An arginine projecting from a helix, near a lysine and a glutamate, is the most distinctive residue of this site on a thioredoxin family protein from Prochlorococcus. The binder is an antibody Fv, with its heavy chain (HC) and light chain (LC) each numbered sequentially. The structures and binding effects described here may be plausible, but all are computed and none is measured.

Target sequence: MNSEVLILYSRKGCCLCQTLEKKLSRICLDNLNPSIELTIVDIDSKTVSLDIQMKYTNEVPVIVLDSTRLLKKIELPRVSPRLKEDMLLSWIQKNLNILYKKV

Starting design: VH: EVKLVESEGGLVQPGSSMKFSCTASGFTFSNRWMAWVRQVPGKGLEWVANIYPSGSTTDYLDSLKSRFIISRDNAKNILYLQMSSLKSEDTATYYCARSGGYRGMGYWGQGTTLTVSS VL: DIVMTQSQKFMSTSVGDRVSVTCKASQNIDDDLAWYQQKPGQSPKALIYSASRRYSGVPDRFTGSGSGTDFTLTINNVQSEDLAYFCQQLSSDSYTFGGGTKLEIK

Here is the predicted structure of the unmutated complex.
């Protein structure tokens, strides 16, 4: 039961979103502490609330941590989709360390 | 346990279409990227296509991208390969695989055979 | 595309021997290489990733080495049966395989 989720808000036809999805798919597994699961959400899906659509429609790609341990959703800083995968893994781990350290 | 089960193969004529499915169980299908790999009898392995968790992001072997479509149904845990304008060189065993990124393809289906013959 | 070459298509050997299967990349792929074993009539089985790391449950008689463009799978104590071994590069989005090396066991 992994309750820690990284959400990638994305849009069909968004090249930067596709690039980041590929990289996150390669690294968002057991290599992180805590371990997290990746979920890709199409910002234009009817299942996405109007509030989220209005917030992110011109901002995708956006990475959000949905944490049961912290009981909140936390938007992560924007990251270049061109960042190399090992540097992206390090960047995510750094953000997780900061967020979970305060709790 | 991770299981990948391809649909039944077949014999078709050149120019025909065929669709394979692969049913996944034992893992969270919707957050894993998946692949198709084929093997011509007596020859090596050839990567065909990748599909990423969203279903919208894909990669194809360049020579196949005009005729093959990879897709997925995350609600049903099914991976698909739609093949059109089939040629005799498409005769092969097709494998469904779960990709582990840099760790390669750790889980494979049993394979399903397509024969394209006049 | 990155071309993966396994120059030896067939290798004769005997049970208990030590053999080395080679794989060469057309450009530097660092250590982004996997090795697979395939038995007749079966699906491929992953042996090695990151050039030298064994998958869980893979016996230590399988050893991977190399980086850059030249890679080797060393098999100690060869077992009886016809087996094929394939390398795969994972450095680019095309994920190409080598042509394979089949061991012919005397």
């Amino acid at each position: 039961m992994n309750s820690e989720v990284l959400i990638l808000y994305s849009r069909k036809g968004c090249c930067l979103c596709q690039t980041l999805e590929k990289k996150l798919s390669r690294i968002c597994l057991d290599n992180l502490n805590p371990s997290i699961e990746l979920t890709i959400v199409d910002i234009d899906s009817k299942t996405v609330s109007l509030d989220i659509q209005m917030k992110y429609t011109n901002e995708v790609p956006v990475i959000v941590l949905d944490s049961t341990r912290l009981l909140k959703k936390i938007e992560l800083p924007r990251v270049s989709p061109r960042l190399k995968e090992d540097m992206l893994l390090s960047w995510i781990q750094k953000n997780l360390n900061i967020l979970y350290k305060k709790v | 346990e991770v299981k990948l089960v391809e649909s039944e193969g077949g014999l078709v004529q050149p120019g025909s279409s065929m669709k394979f499915s692969c049913t996944a169980s034992g893992f969270t299908f919707s957050n894993r990227w998946m692949a198709w790999v084929r093997q011509v009898p007596g020859k090596g392995l050839e990567w065909v296509a990748n599909i990423y968790p969203s279903g919208s992001t894909t990669d194809y072997l360049d020579s196949l991208k005009s005729r093959f479509i990879i897709s997925r149904d995350n609600a049903k845990n099914i991976l698909y390969l739609q093949m059109s304008s089939l040629k005799s060189e498409d005769t092969a065993t097709y494998y469904c695989a779960r990709s582990g990124g840099y760790r390669g393809m750790g889980y494979w289906g049993q394979g399903t055979t397509l024969t394209v013959s006049s | 595309d990155i071309v993966m070459t396994q120059s030896q298509k067939f290798m004769s050997t005997s049970v208990g021997d030590r053999v080395s299967v080679t794989c060469k990349a057309s450009q530097n792929i660092d250590d982004d290489l996997a090795w697979y074993q395939q038995k007749p009539g079966q699906s491929p089985k992953a042996l090695i990733y990151s050039a030298s790391r064994r998958y869980s449950g893979v016996p230590d008689r399988f050893t991977g080495s190399g980086s850059g463009t030249d890679f080797t799978l060393t098999i100690n104590n060869v077992q009886s049966e016809d087996l094929a071994y394939f390398c795969q590069q994972l450095s680019s989005d095309s994920y190409t395989f080598g042509g394979g090396t089949k061991l012919e066991i005397k």

Each step alters the best design so far and is compared with it.

## Step 1: HC position 32

HC Arg32, in CDR-H1, makes no steady contact with the target. What does HC R32Y do?

Prediction: The substitution is expected to reduce affinity greatly, and it is dropped. No reliable binding pose emerges, and the contacts do not explain why. Arginine may contribute through its charge or by shaping the loop.

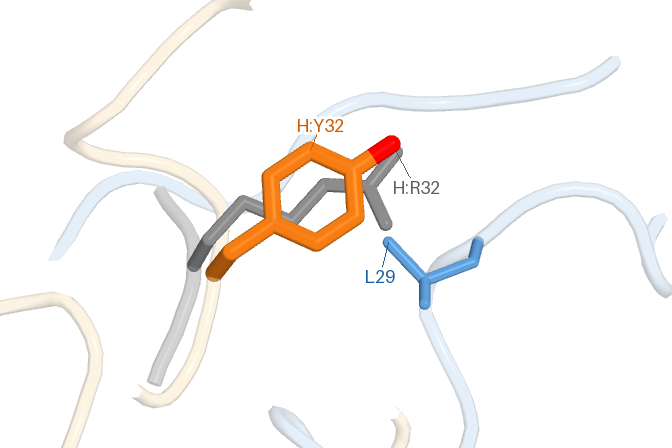
HC R32Y near target Leu29, with the old side chain gray, the new one orange and target residues blue. Dashes in these pictures mark polar contacts in a single prediction; the text counts only contacts that most of the models share.

## Step 2: HC positions 52 and 54

In CDR-H2, Tyr52 rests against target Glu21, Lys22 and Ser25. HC Ser54 hydrogen-bonds to Glu21 through both backbone and side chain, and touches target Ile40. How does HC Y52F/S54R fare?

Prediction: A large loss of affinity is expected, so the starting design stays. The complex cannot be modelled with confidence. Arginine could be too bulky here despite its attraction to glutamate, though the missing tyrosine hydroxyl may also matter.

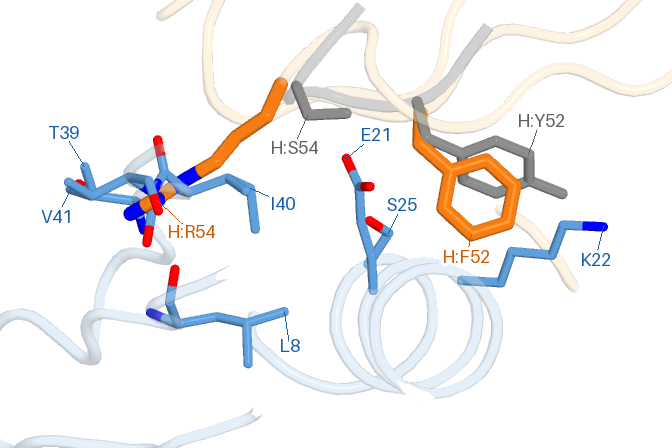
HC Y52F/S54R with target residues including Glu21, Lys22, Ser25 and Ile40.

## Step 3: HC position 54

What happens when HC S54G removes the serine side chain that meets target Glu21 and Ile40?

Prediction: Affinity is expected to fall sharply, and glycine is not kept. There is no dependable pose. In this setting, the loop may rely on the hydroxyl's bond to Glu21 or become too flexible with glycine.

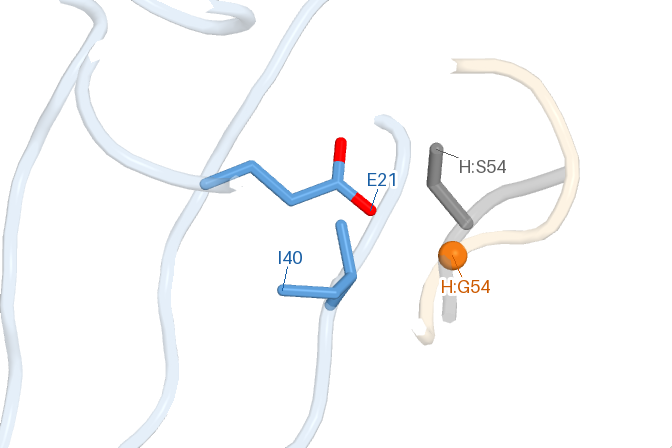
HC S54G beside target Glu21 and Ile40.

## Step 4: HC positions 57 and 102

HC Thr57 lies against target Gln18 and Lys22 and hydrogen-bonds to Glu21. In CDR-H3, Tyr102 touches and hydrogen-bonds to target Glu85. What follows from HC T57L/Y102F?

Prediction: The pair is expected to enhance affinity and becomes the best design so far. Leu57 covers Gln18, Glu21 and Lys22, whose carbon stems plausibly suit a nonpolar partner. Phe102 only grazes target Arg26, Ile27, Cys28 and Leu89. HC Arg103 trades its hydrogen bond to target Asn31 for a salt bridge with Glu85, and HC Tyr52 reaches Arg26. Neither substitution can be credited alone.

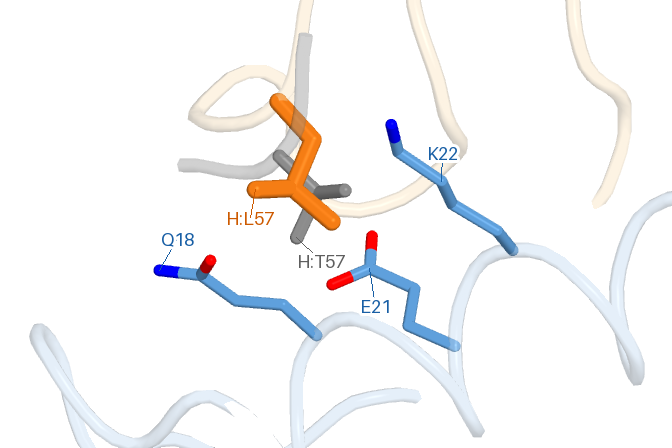
HC T57L with target Gln18, Glu21 and Lys22.

## Step 5: HC positions 54 and 99

HC Ser54 still hydrogen-bonds to target Glu21, while Ser99 in CDR-H3 has no steady target contact. What is the effect of HC S54G/S99N?

Prediction: Much weaker binding is expected, and the step 4 design stays. No convincing pose is found. Losing the serine hydroxyl at 54 may again be costly, but the effect of Asn99 cannot be separated from it.

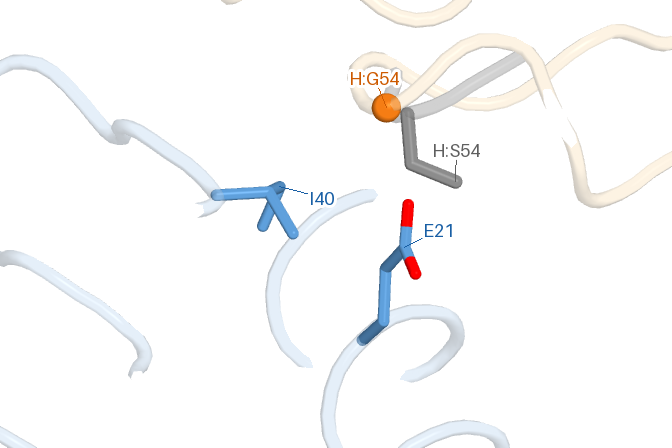
HC S54G next to target Glu21 and Ile40.

## Step 6: HC position 103 and LC position 94

HC Arg103 forms a salt bridge with target Glu85, and LC Ser94 in CDR-L3 makes no lasting contact. How does HC R103E with LC S94T compare?

Prediction: This combination is expected to reduce affinity severely and is discarded. Its pose is uncertain. The likelier cause is the charge reversal, which would turn attraction to Glu85 into repulsion.

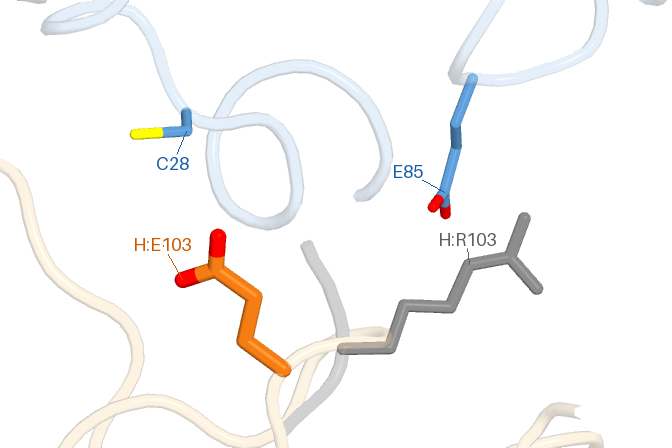
HC R103E with target Cys28 and Glu85.

## Step 7: HC position 102 and LC position 93

HC Phe102 lightly brushes target Arg26, Ile27, Cys28 and Leu89. LC Asp93 forms salt bridges with target Lys22 and Arg26. What comes of HC F102Y with LC D93S?

Prediction: Expected affinity drops steeply, so neither is kept. The model gives no trustworthy pose. Since the starting design accommodates Tyr102, suspicion falls mainly on losing the aspartate that balances two positive target residues.

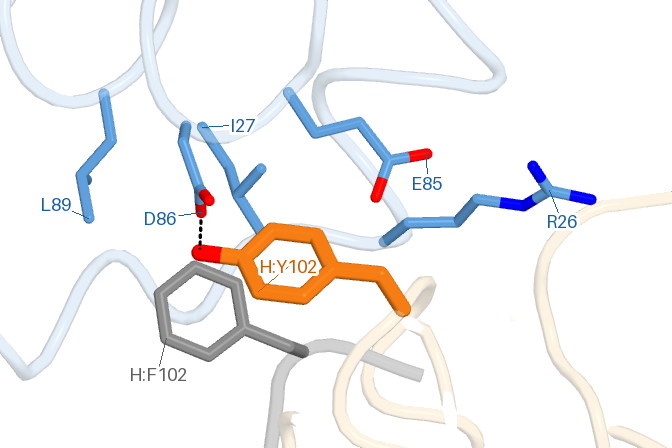
HC F102Y among target Arg26, Ile27, Glu85, Asp86 and Leu89.

## Step 8: HC position 54 and LC position 95

HC Ser54 hydrogen-bonds to target Glu21, and LC Tyr95 to target Arg26. What does HC S54N with LC Y95G do?

Prediction: The two are expected to reduce affinity greatly and are set aside. No pose is well supported. Asparagine may crowd Glu21, while glycine removes a whole ring beside Arg26; either could be responsible.

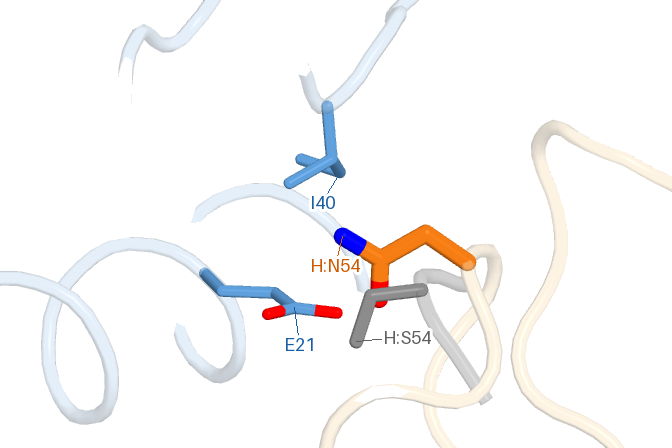
HC S54N near target Glu21 and Ile40.

## Step 9: HC positions 52 and 102

HC Tyr52 now lies against target Lys22 and Arg26 and hydrogen-bonds to the latter. HC Phe102 skims the patch around target Ile27. How does HC Y52A/F102Q fare?

Prediction: A major loss of affinity is expected, leaving the step 4 design in place. The binder cannot be positioned reliably. Removing both aromatic rings probably strips away much of the surface that fits around Arg26.

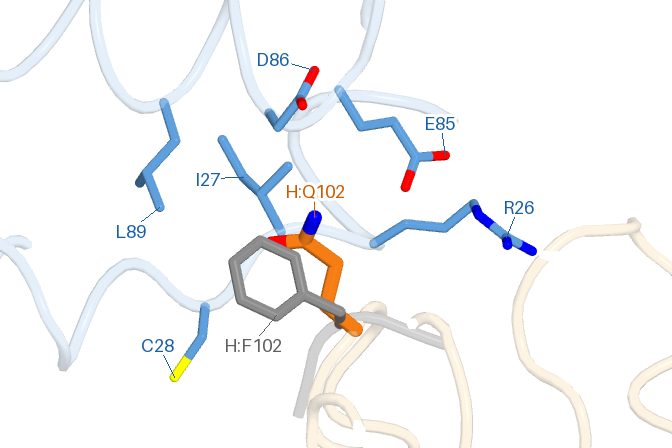
HC F102Q with target residues including Arg26, Ile27, Glu85 and Asp86.

## Step 10: HC position 101

Gly101 in CDR-H3 makes only glancing contact with target Arg26 and Cys28. What is the effect of HC G101Q?

Prediction: Glutamine is expected to enhance affinity and is carried forward. It grazes the same residues plus target Asn31, while close packing of HC Tyr52 on Arg26 and HC Arg103 on Glu85 is lost. These contacts do not explain the gain, though replacing glycine may steady the loop.

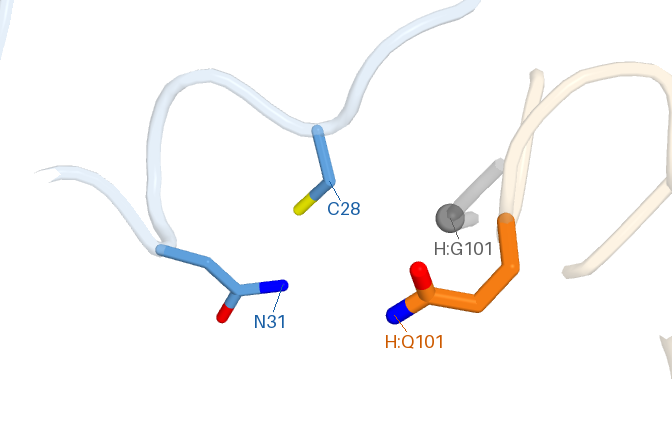
HC G101Q beside target Cys28 and Asn31.

## Step 11: HC position 31

HC Asn31, in CDR-H1, hydrogen-bonds to Glu37 and touches Leu38 on a target strand. What follows from HC N31H?

Prediction: Histidine is expected to reduce affinity, so asparagine stays. His31 keeps those contacts and adds hydrogen bonds to target Thr39 and the Leu38 backbone, but HC Thr28 loses its bond to Glu37. The larger ring may displace its neighbors, so extra bonds at one position need not help overall.

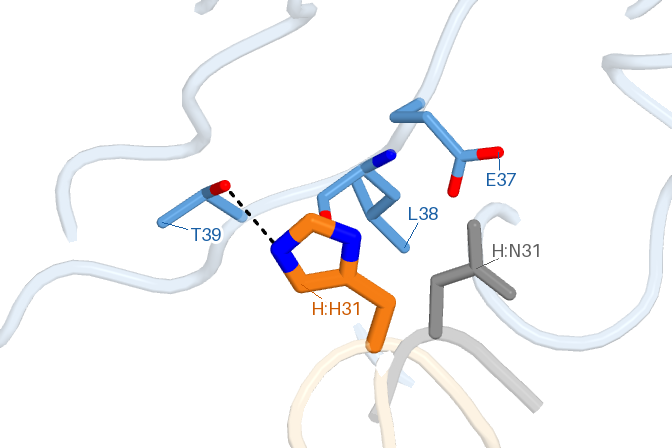
HC N31H against target Glu37, Leu38 and Thr39.

## Step 12: HC position 102 and LC position 95

In the best design so far, HC Phe102 shares a backbone-to-backbone hydrogen bond with target Arg26 and nestles against Ile27, Glu85 and Asp86. LC Tyr95 hardly reaches Arg26. How does HC F102S with LC Y95W compare?

Prediction: Lower affinity is expected, and the pair is dropped. Trp95 leans on Arg26, but Ser102 retains only a faint touch there, and HC Tyr52 loses its packing against target Glu21. Tryptophan's gain probably cannot offset the lost phenylalanine contacts.

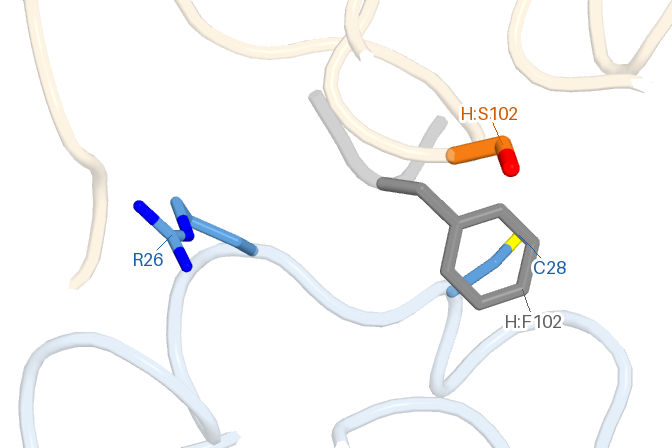
HC F102S with target Arg26 and Cys28.

## Step 13: HC positions 31 and 103

HC Asn31 meets target Glu37 and Leu38. HC Arg103 forms its salt bridge with Glu85 while lying against the like-charged target Arg26. What does HC N31Y/R103K do?

Prediction: These substitutions are expected to reduce affinity and are not retained. Lys103 keeps the salt bridge, and Tyr31 covers Glu37, Leu38 and Thr39 without hydrogen bonding. HC Arg32 gains a salt bridge to Glu37, but the Thr28 bond to Glu37 and the Phe102 backbone bond to Arg26 disappear. A ring at 31 may again shift the loop, although lysine could share the blame.

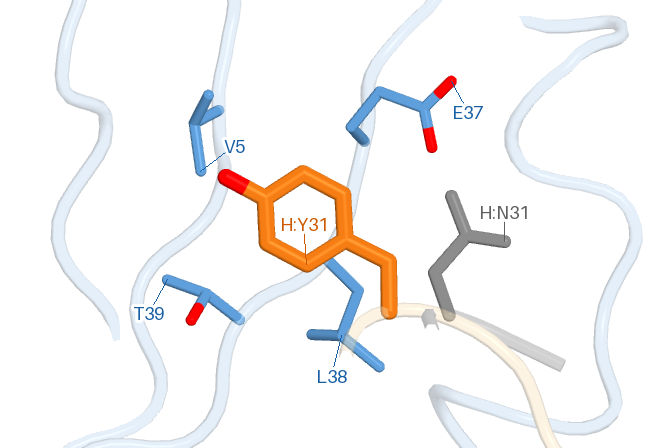
HC N31Y with target Val5, Glu37, Leu38 and Thr39.

## Step 14: HC position 54

HC Ser54 hydrogen-bonds to target Glu21 and touches Ile40. What happens with HC S54D?

Prediction: Aspartate is expected to weaken binding drastically, and the step 10 design stays. No credible pose results. A negative side chain would likely repel Glu21 and sit poorly against nonpolar Ile40.

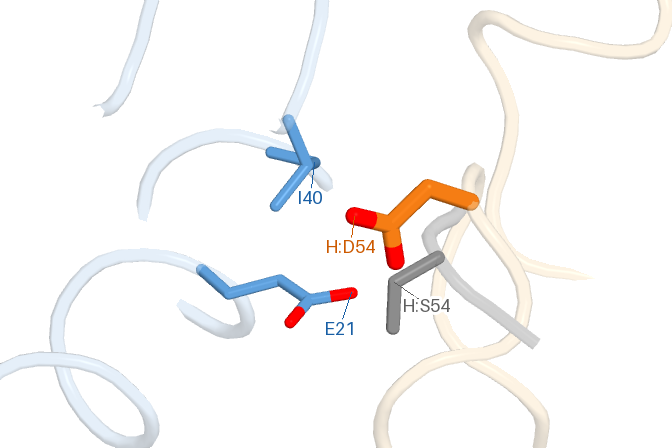
HC S54D beside target Glu21 and Ile40.

## Step 15: HC positions 54 and 58

HC Ser54 has the same contacts with target Glu21 and Ile40, while Thr58, also in CDR-H2, has no steady target partner. How does HC S54G/T58I fare?

Prediction: Together they are expected to enhance affinity, and both are carried forward. Gly54 keeps just the backbone bond to Glu21, and Ile58 has no steady contact either. CDR-H1 shifts: Thr28 bonds to target Asp30, Ser30 takes over the bond to Glu37, and HC Asn31 moves its packing from Leu38 to Leu29.

The contrast with steps 3 and 5 suggests that glycine's effect depends on its surroundings. Ile58 may support the loop, but Gln101 is also new since those steps.

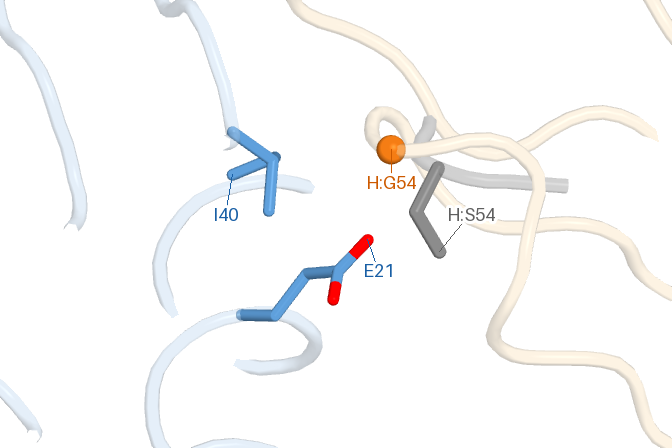
HC S54G with target Glu21 and Ile40.

## Step 16: HC positions 57 and 103

HC Leu57 covers target Gln18, Glu21 and Lys22, and HC Arg103 contacts Arg26 and Glu85. What is the effect of HC L57I/R103V?

Prediction: Affinity is expected to decline steeply, so both are discarded. The complex has no dependable pose. Valine cannot form the Glu85 salt bridge, and isoleucine's different branching may fit the helix less well.

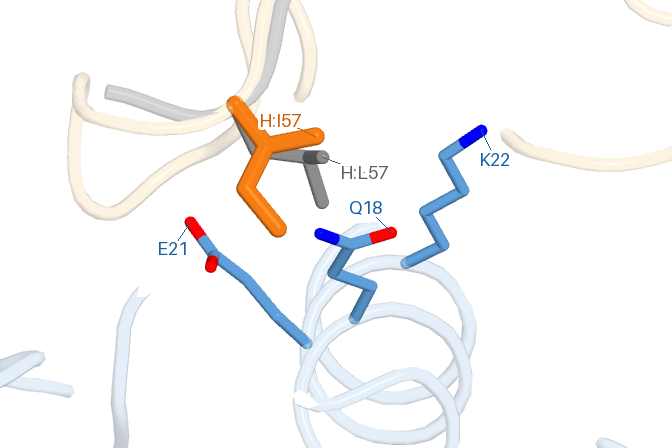
HC L57I against target Gln18, Glu21 and Lys22.

## Step 17: HC positions 54 and 57

The backbone of HC Gly54 bonds to target Glu21, close to where HC Leu57 lies across Gln18, Glu21 and Lys22. What comes of HC G54D/L57H?

Prediction: The pair is expected to reduce affinity greatly, and the step 15 design stays. No pose can be trusted. Aspartate probably repels Glu21, as suggested by step 14, which leaves histidine's own effect unknown.

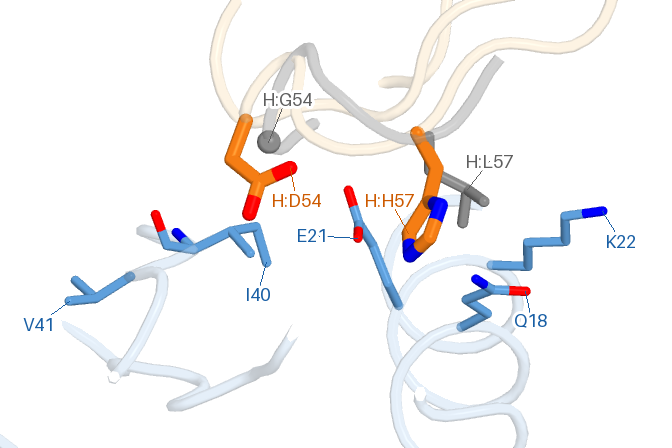
HC G54D/L57H with target residues including Gln18, Glu21, Lys22 and Ile40.

## Step 18: HC positions 53 and 103

Pro53 in CDR-H2 fits against target Glu21, Ser25 and Leu38, and HC Arg103 lies against Arg26 while pairing with Glu85. How does HC P53I/R103W compare?

Prediction: Far weaker binding is expected, and neither is kept. Ile53 touches Ser25, Leu38 and Ile40 and bonds to Ser25 through its backbone. Trp103 rests on Arg26 and Glu85 without a salt bridge, and HC Thr28 loses its contacts with Asp30 and Glu37. The new packing may not repay the loss of charge pairing and proline's rigidity.

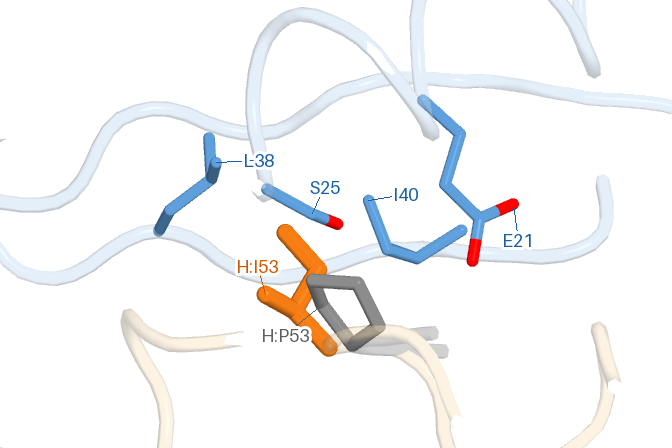
HC P53I among target Glu21, Ser25, Leu38 and Ile40.

## What the predictions favor

The best design overall comes from step 15 and carries HC S54G/T57L/T58I/G101Q/Y102F with an unchanged LC. Its interface is modelled with confidence, and it is expected to bind far more strongly than the starting design.

Final design: VH: EVKLVESEGGLVQPGSSMKFSCTASGFTFSNRWMAWVRQVPGKGLEWVANIYPGGSLIDYLDSLKSRFIISRDNAKNILYLQMSSLKSEDTATYYCARSGQFRGMGYWGQGTTLTVSS VL: DIVMTQSQKFMSTSVGDRVSVTCKASQNIDDDLAWYQQKPGQSPKALIYSASRRYSGVPDRFTGSGSGTDFTLTINNVQSEDLAYFCQQLSSDSYTFGGGTKLEIK

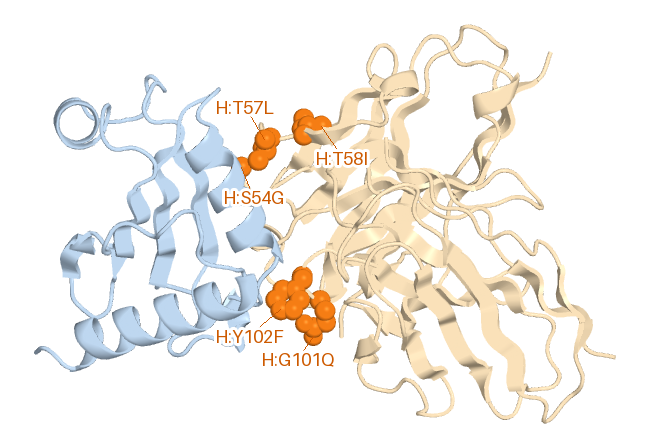
The whole final complex, with the target pale blue, the binder pale orange and side chains that differ from the start as orange spheres.

The predictions favor aromatic and nonpolar cover for the target helix from Gln18 to Arg26, supplied by HC Trp33, Tyr52, Pro53 and Leu57, with HC Phe102 reaching from Arg26 to Glu85 and Asp86. They also favor complementary charges: HC Asp59 and LC Asp93 for target Lys22, and HC Arg103 for Glu85. Small polar side chains at HC 28, 30 and 31 suit target Asp30, Glu37 and the nearby backbone.

HC 54 appears to need a very small residue that bonds to Glu21 through its backbone, with glycine favored only in the design that also has Ile58 and Gln101. The changes to avoid are acidic or larger residues at HC 54, rings at HC 31 and tyrosine at HC 32. Removing the aromatic rings at HC 52 and 102, or the charges at HC 103 and LC 93, also appears unfavorable, although that evidence comes only from paired substitutions.